# Fitting a helical minibinder to a MoaD/ThiS family protein

A phenylalanine on a strand near the target's C-terminus stands out from a patch of aromatic side chains, with charged residues and a proline-rich loop around the rim. The target is a MoaD/ThiS family protein from Chloroflexota, and its partner is a 64-residue minibinder. All structures and binding effects described here are predicted by computation, and none is measured.

Target sequence: MKVNFYATLRAIVGTKTVEIDLNHGATIEHLVHAIVKRYPALREQLIDEQGNLQGHIHIFVNGRDVYYLEKDYKTPLQAEDRIDIFPPVGGGQTA

Starting binder: GLVRRGFERLASAFIYDARRLGPENPGVRINRESIEEFLREMMQARNPRDREAASEILALVRAN

A model of the two together, with the target as the first chain:
Amino acid sequence: MKVNFYATLRAIVGTKTVEIDLNHGATIEHLVHAIVKRYPALREQLIDEQGNLQGHIHIFVNGRDVYYLEKDYKTPLQAEDRIDIFPPVGGGQTA
Amino acid sequence: GLVRRGFERLASAFIYDARRLGPENPGVRINRESIEEFLREMMQARNPRDREAASEILALVRAN
Repeated sequence: MKVNFYATLRAIVGTKTVEIDLNHGATIEHLVHAIVKRYPALREQLIDEQGNLQGHIHIFVNGRDVYYLEKDYKTPLQAEDRIDIFPPVGGGQTA
Repeated sequence: GLVRRGFERLASAFIYDARRLGPENPGVRINRESIEEFLREMMQARNPRDREAASEILALVRAN
């Protein structure tokens, strides 16, 4: 699948778009861990100290914000999906 | 719909930080260039409602 990085994430990766291939039935959570494995410098942006996805990242699957998806990070992905990822927003927006 | 809500959530994050810090401040993590690029690409989506939502939110981003 094609993954697009924006803002500071793009600067870390060094390019806008990378192709990430995952096993059939892989989820957004699996995708994020695969990204961090390839680009370890992204870990602190995408994963918290407990190994969970950061709550403030913006991930879009074919233009749909994961925040509003019923299965959130458990949403299964298809090989033709377009993924767009923005960094977490600063300013202390934790609940 | 849900696509519009997602675009709005992203735009709100940009506008809030940009207004508070100035749009060129390094503390603005979702910069204008990035969100405009994304929304311009979403304006070419297959679904006409997605294209319309992207166009409307892009106009909002440009106004702020």

In the starting model, binder helix 1 lies against target His58, Phe60 and the stretch from Arg64 to Tyr68. Helix 2 covers target Tyr6 and reaches Arg10, Lys16 and Arg82. Both helices touch that phenylalanine, target Phe86. Each trial is compared with the parent sequence, meaning the best design up to that point.

## The charged rim beside helix 2

Trial 1 makes Glu37Arg, and the predicted association with the target is on par with that of the parent sequence. Binder Glu37 rests against target Tyr6 and forms salt bridges with Arg10 and Lys16. Arginine gives these up and puts a positive charge near target Arg10. Other contacts shift, with binder Asp17 reaching target Val89 and binder Ile35 reaching target Phe86, which may offset the loss. Glu37 stays.

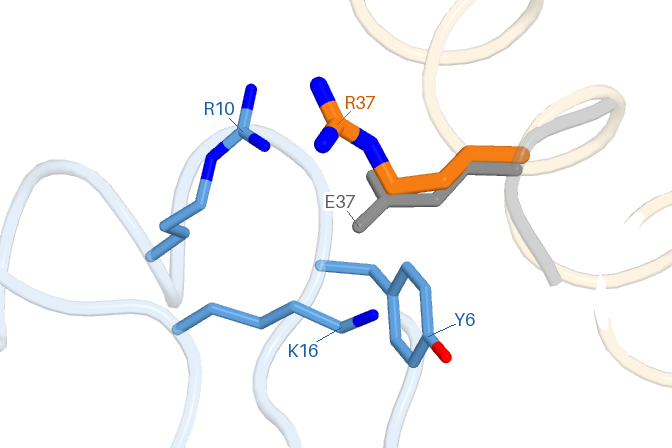
Glu37Arg is shown with the old side chain in gray, the new one in orange, and target Tyr6, Arg10 and Lys16 in blue. Here and below, any dashes link polar atoms that lie close in one sampled model; the description keeps to bonds found in a majority of the models.

Trial 2 pairs Asp17Leu with Glu37Lys, and owing to these mutations the modelled complex weakens greatly. In the parent, Asp17 on helix 1 only grazes target Val89, while the variant cannot be placed reliably at all. Lysine could be repelled by target Arg10 and Lys16, but arginine is tolerated at the same position, so neither mutation can be blamed alone. Both are dropped.

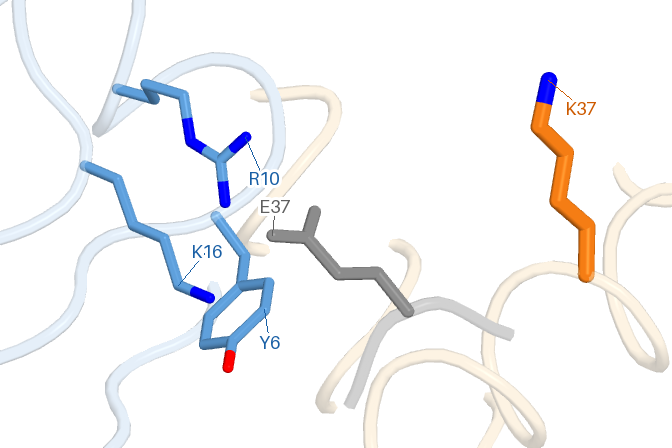
Glu37Lys is shown near target Tyr6, Arg10 and Lys16, with the variant laid onto the earlier design's pose.

## The face of helix 1

Trial 3 swaps in Leu2Pro and Leu10Gln, and the design ends up a stronger binder in the prediction. Binder position 2 skims target Tyr68 before and after, and proline is generally easy to accommodate at the start of a helix. Binder Leu10 lies against target His58, Phe60 and Phe86, whereas the more polar glutamine keeps only Phe60. Binder Asp17 and Ile30 gain contact with target Val89 and Ala7, respectively, while some helix 1 packing is lost. The source of the benefit is unclear, and both mutations carry forward.

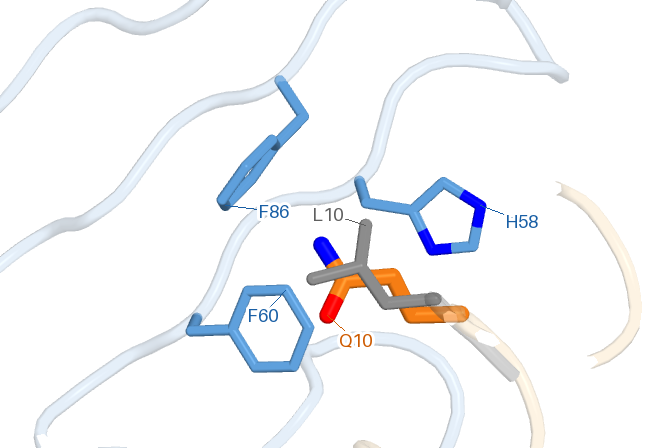
Leu10Gln is shown with target His58, Phe60 and Phe86.

In trial 4, Arg9Lys likely loses to the parent sequence on predicted binding, and by a wide margin. Binder Arg9 hydrogen-bonds to target His58, forms a salt bridge with Asp65 and leans on Tyr67 and Tyr68. Lysine retains only the tyrosine contacts. Since the charge is unchanged, the reach and hydrogen-bonding geometry of arginine's guanidinium group appear to be what matters. Arg9 is retained.

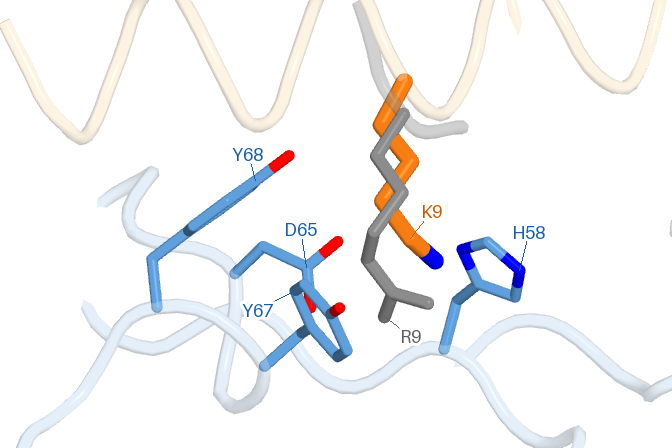
Arg9Lys is shown among target His58, Asp65, Tyr67 and Tyr68.

Trial 5 introduces Ala13Ser, and this binder is expected to bind more avidly than the parent sequence. Either side chain on helix 1 just brushes target His58. A small hydroxyl group may suit this partly polar edge, but no new hydrogen bond appears, and the contacts do not explain the gain. Ser13 joins the parent sequence.

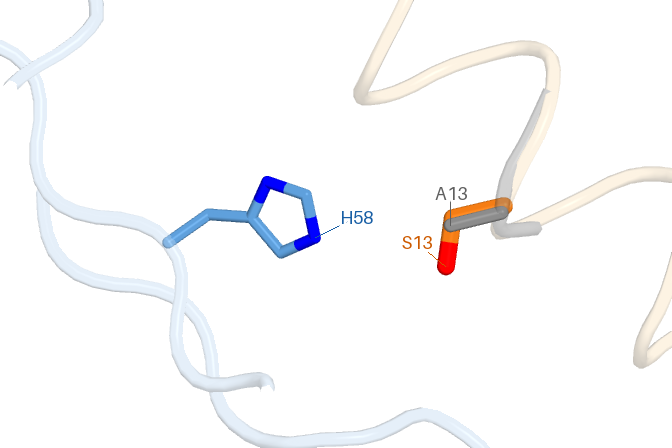
Ala13Ser is shown beside target His58.

For the binder carrying Phe14Trp in trial 6, the computed association is strongly disfavored relative to the parent sequence. Binder Phe14 scarcely reaches target Val89. Tryptophan settles against it, and binder Gln10 picks up target Phe86, so the loss comes despite added contact. The larger ring may disturb the binder's own helix packing, although the interface contacts cannot show this. Phe14 stays.

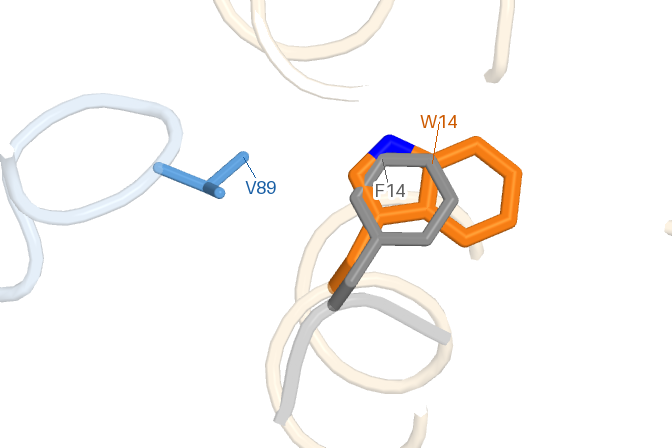
Phe14Trp is shown next to target Val89.

## The acidic residues of helix 2

Trial 7 makes Glu41Asp, and the predicted complex weakens as a result. Binder Glu41 forms salt bridges with target Lys16 and Arg82 while sitting near the like charge of Asp84. Aspartate preserves those bridges and also presses against Arg82, so no missing interaction accounts for the outcome. The shorter side chain may reach its partners with poorer geometry. The parent keeps glutamate.

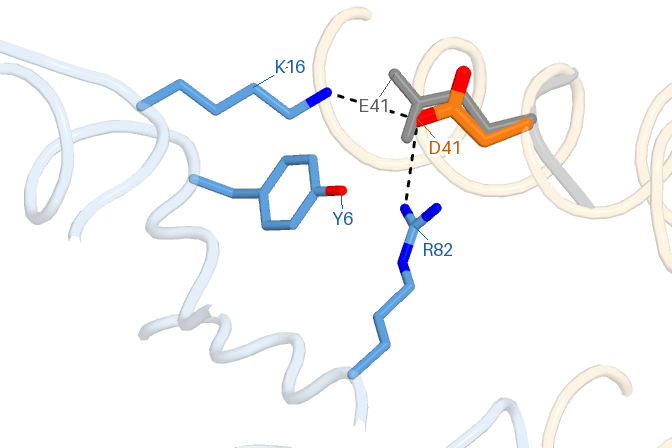
Glu41Asp is shown with target Tyr6, Lys16 and Arg82.

Swap in Glu37Gly for trial 8, and the model yields a weaker binder. The salt bridges to target Arg10 and Lys16 disappear, and glycine makes no lasting contact in their place. Binder Ser34 also loses target Phe86. Because arginine gave up the same bridges without penalty in an earlier parent, glycine's poor support for a helix is a plausible part of the cost. The mutation is discarded.

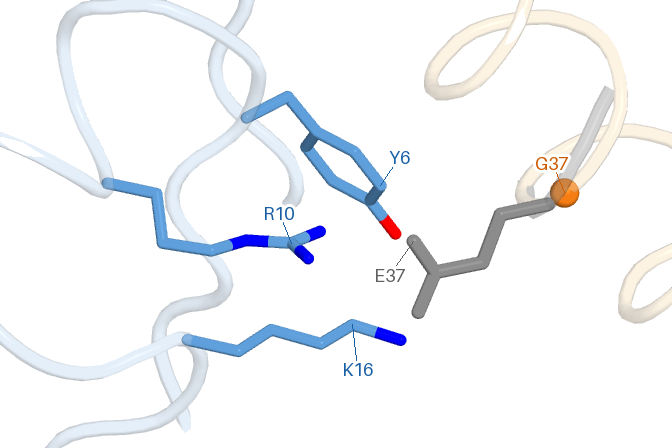
Glu37Gly is shown with target Tyr6, Arg10 and Lys16.

## The aromatic patch and the Val89 loop

In trial 9, Phe14Tyr is predicted to lose heavily on binding against the parent sequence. The faint contact with target Val89 vanishes. Binder Gln10 gains target His58 and Phe86, while binder Ser34 loses its packing against target Ala7. Tyrosine and tryptophan both add size and a polar group, which suggests that position 14 prefers a plain phenyl ring, perhaps for the binder's own fold. Phe14 again stays.

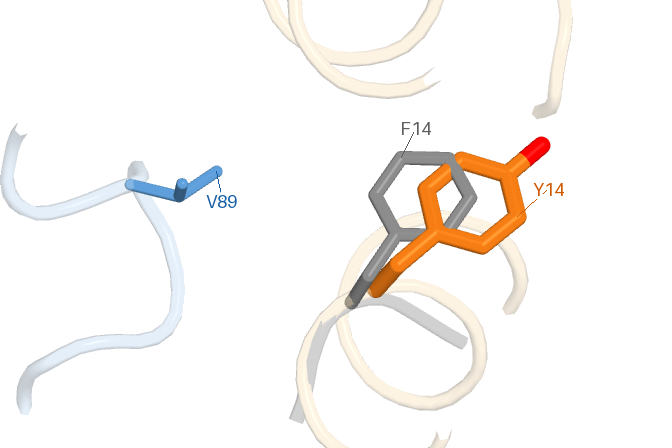
Phe14Tyr is shown with target Val89.

With Phe38Gln, the binder of trial 10 is expected to bind far less avidly than the parent sequence. Binder Phe38 projects from helix 2 onto target Tyr6, Phe60, Asp84 and Phe86. The glutamine variant has no dependable docked arrangement, so its contacts cannot be read. A flexible amide probably cannot replace a broad hydrophobic ring among these aromatics, and the mutation is dropped.

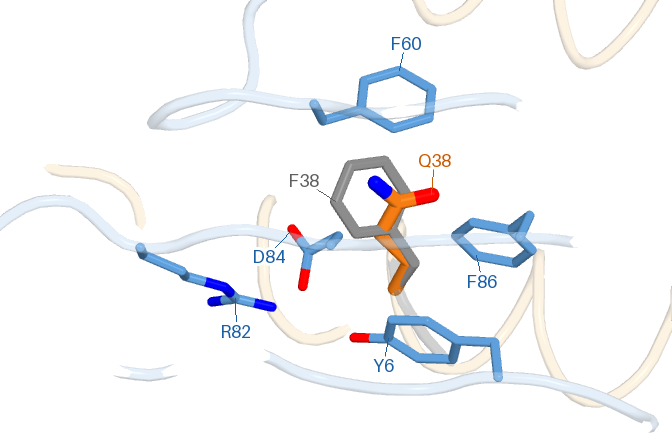
Phe38Gln is shown with target Tyr6, Phe60, Arg82, Asp84 and Phe86.

Trial 11 combines Gln10Ile and Leu21Glu on helix 1, and the modelled association is strongly disfavored relative to the parent sequence. Isoleucine touches target His58, Phe60 and Phe86, where glutamine touches only Phe60. Glutamate loses the marginal contact of binder Leu21 with target Val89 and Gly90, and binder Asp17 and Asn31 also let go of Val89. Either a β-branched residue in the helix or a new charge near this nonpolar loop could be responsible. Neither mutation is kept.

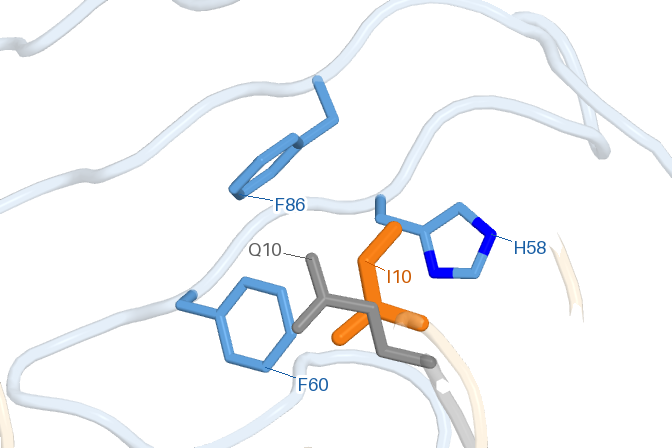
Gln10Ile is shown with target His58, Phe60 and Phe86.

Owing to Asn31Tyr in trial 12, the predicted complex strengthens. Binder Asn31 on helix 2 contacts only target Val89, whereas tyrosine spans Phe86, Pro87 and Val89. An aromatic ring suits this surface of phenyl, proline and valine groups, and probably covers it better than a short amide does. Binder Gln10 also gains target His58 and Phe86, as binder Ser34 and Ile35 release Phe86. Tyr31 carries forward.

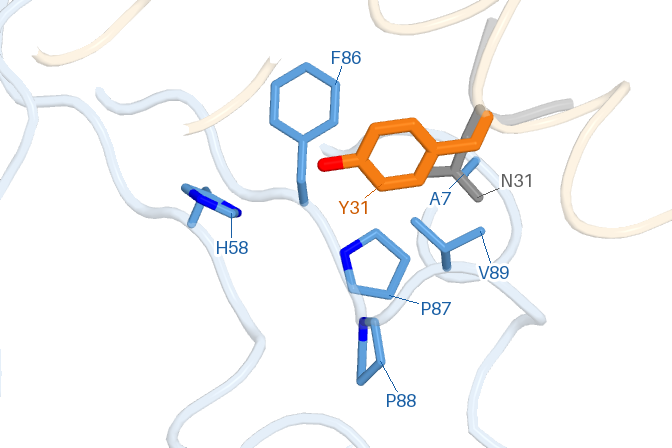
Asn31Tyr is shown with target Ala7, His58, Phe86, Pro87, Pro88 and Val89.

## The edge around target Asn62 to Asp65

Trial 13 swaps in Gly6Ser, and the design is predicted to bind much like the parent sequence. Binder Gly6 on helix 1 lies just within reach of target Phe60, Asp65 and Tyr68. Serine fits against target Phe60, Arg64 and Asp65 and hydrogen-bonds to the Asp65 backbone, while binder Gln10 loses target Phe86. That loss, or the cost of removing water from the hydroxyl, may cancel the benefit. Gly6 remains.

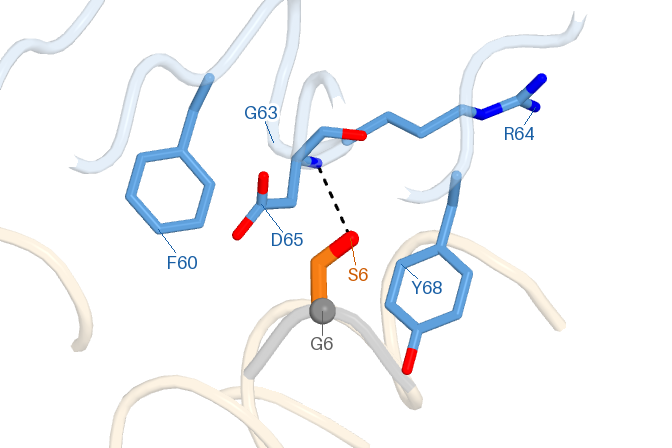
Gly6Ser is shown with target Phe60, Gly63, Arg64, Asp65 and Tyr68.

In trial 14, Ala45Leu likely ties with the parent sequence on computed binding. Binder Ala45 sits in a loop and has no persistent target contact. Leucine only grazes target Asn62, and binder Glu41 adds packing against target Arg82. The position seems too peripheral for the extra hydrophobic bulk to matter, and the parent is unchanged.

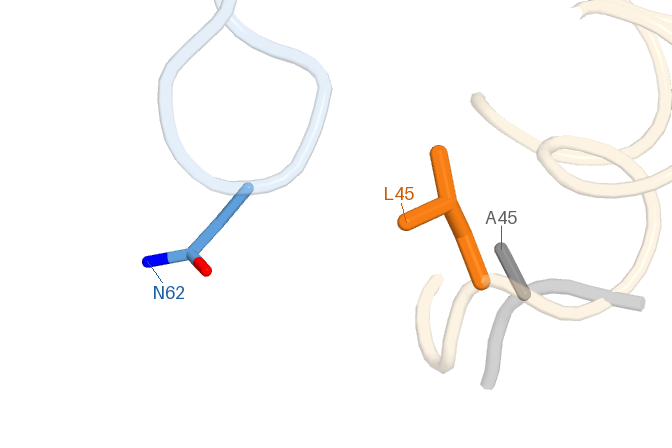
Ala45Leu is shown near target Asn62.

## Helix 2 over target Tyr6 and Phe60

Trial 15 introduces Phe38Pro, and the binder should, by prediction, bind far less avidly than the parent sequence. The ring that meets target Tyr6, Phe60, Asp84 and Phe86 is gone, and the variant's placement is uncertain. Proline also lacks the backbone amide hydrogen needed within a helix, so both packing and helix shape may suffer. Phe38 is retained.

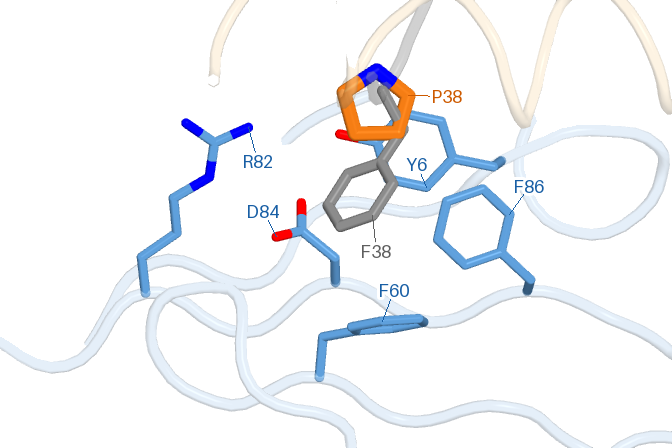
Phe38Pro is shown with target Tyr6, Phe60, Arg82, Asp84 and Phe86.

For the binder carrying Asp17Ser and Phe38Trp in trial 16, the predicted association is disfavored relative to the parent sequence. Serine still touches target Val89, and tryptophan meets the same target residues as phenylalanine. Binder Gln10 gains a hydrogen bond to target His58 but loses Phe86, and binder Tyr31 gains one to the backbone of target Pro87. An aromatic ring at position 38 seems to preserve the docking, but the cost could come from either mutation. Both are set aside.

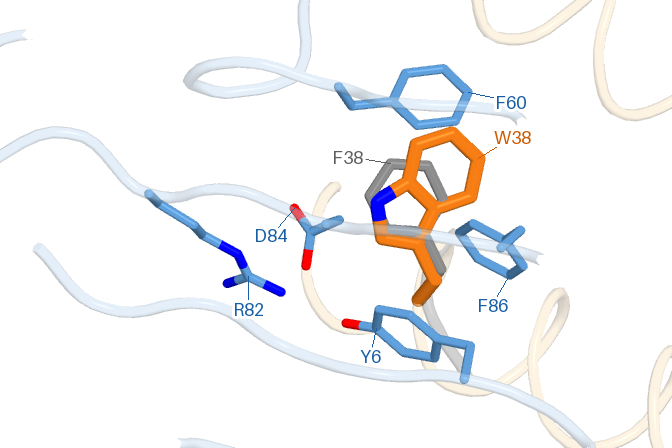
Phe38Trp is shown with target Tyr6, Phe60, Arg82, Asp84 and Phe86.

Trial 17 makes Phe38Asp, and the modelled complex weakens sharply. The binder adopts a different pose, in which aspartate touches target Tyr6, hydrogen-bonds to the Ala7 backbone and forms a salt bridge with Arg10. These polar interactions apparently cannot repay the ring's lost contact with target Phe60, Asp84 and Phe86. The mutation is rejected.

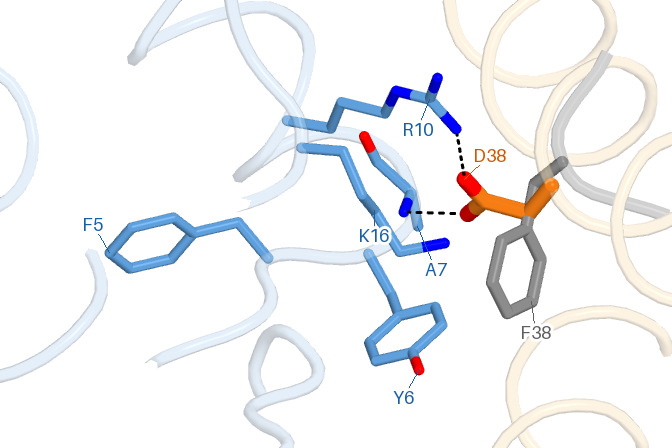
Phe38Asp is shown with target Phe5, Tyr6, Ala7, Arg10 and Lys16, with the old binder laid onto the new pose.

## The interface as a whole

The best design is the one from trial 12, carrying Leu2Pro, Leu10Gln, Ala13Ser and Asn31Tyr. Its predicted binding is far better than that of the starting binder, and its interface is modelled with confidence.

Final binder: GPVRRGFERQASSFIYDARRLGPENPGVRIYRESIEEFLREMMQARNPRDREAASEILALVRAN

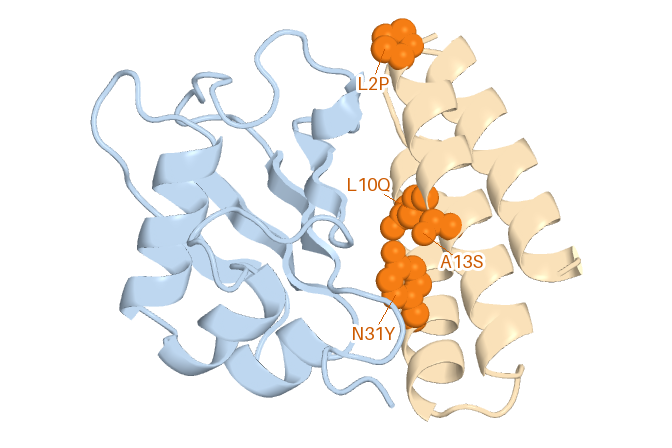
The final complex is shown with the target in pale blue, the binder in pale orange, and side chains that differ from the start as orange spheres.

The predictions favor a binder that covers the target's aromatic patch with rings of its own: phenylalanine at binder position 38 against target Tyr6, Phe60 and Phe86, and tyrosine at 31 across target Phe86, Pro87 and Val89. At the rim, they favor long charged side chains, with binder Arg9 facing target Asp65 and binder Glu41 facing target Lys16 and Arg82. Binder Glu37 pairs with target Arg10 and Lys16, although arginine serves about as well in the starting design. On helix 1 they favor Phe14, Ser13 and the combination of Pro2 with Gln10, for reasons the contacts leave open.

The predictions argue against glutamine, aspartate or proline at binder position 38, shorter side chains of the same charge at 9 and 41, glycine at 37, and larger or more polar rings at 14. Added contact alone is a poor guide, since it brings no predicted gain at positions 6, 14 or 45.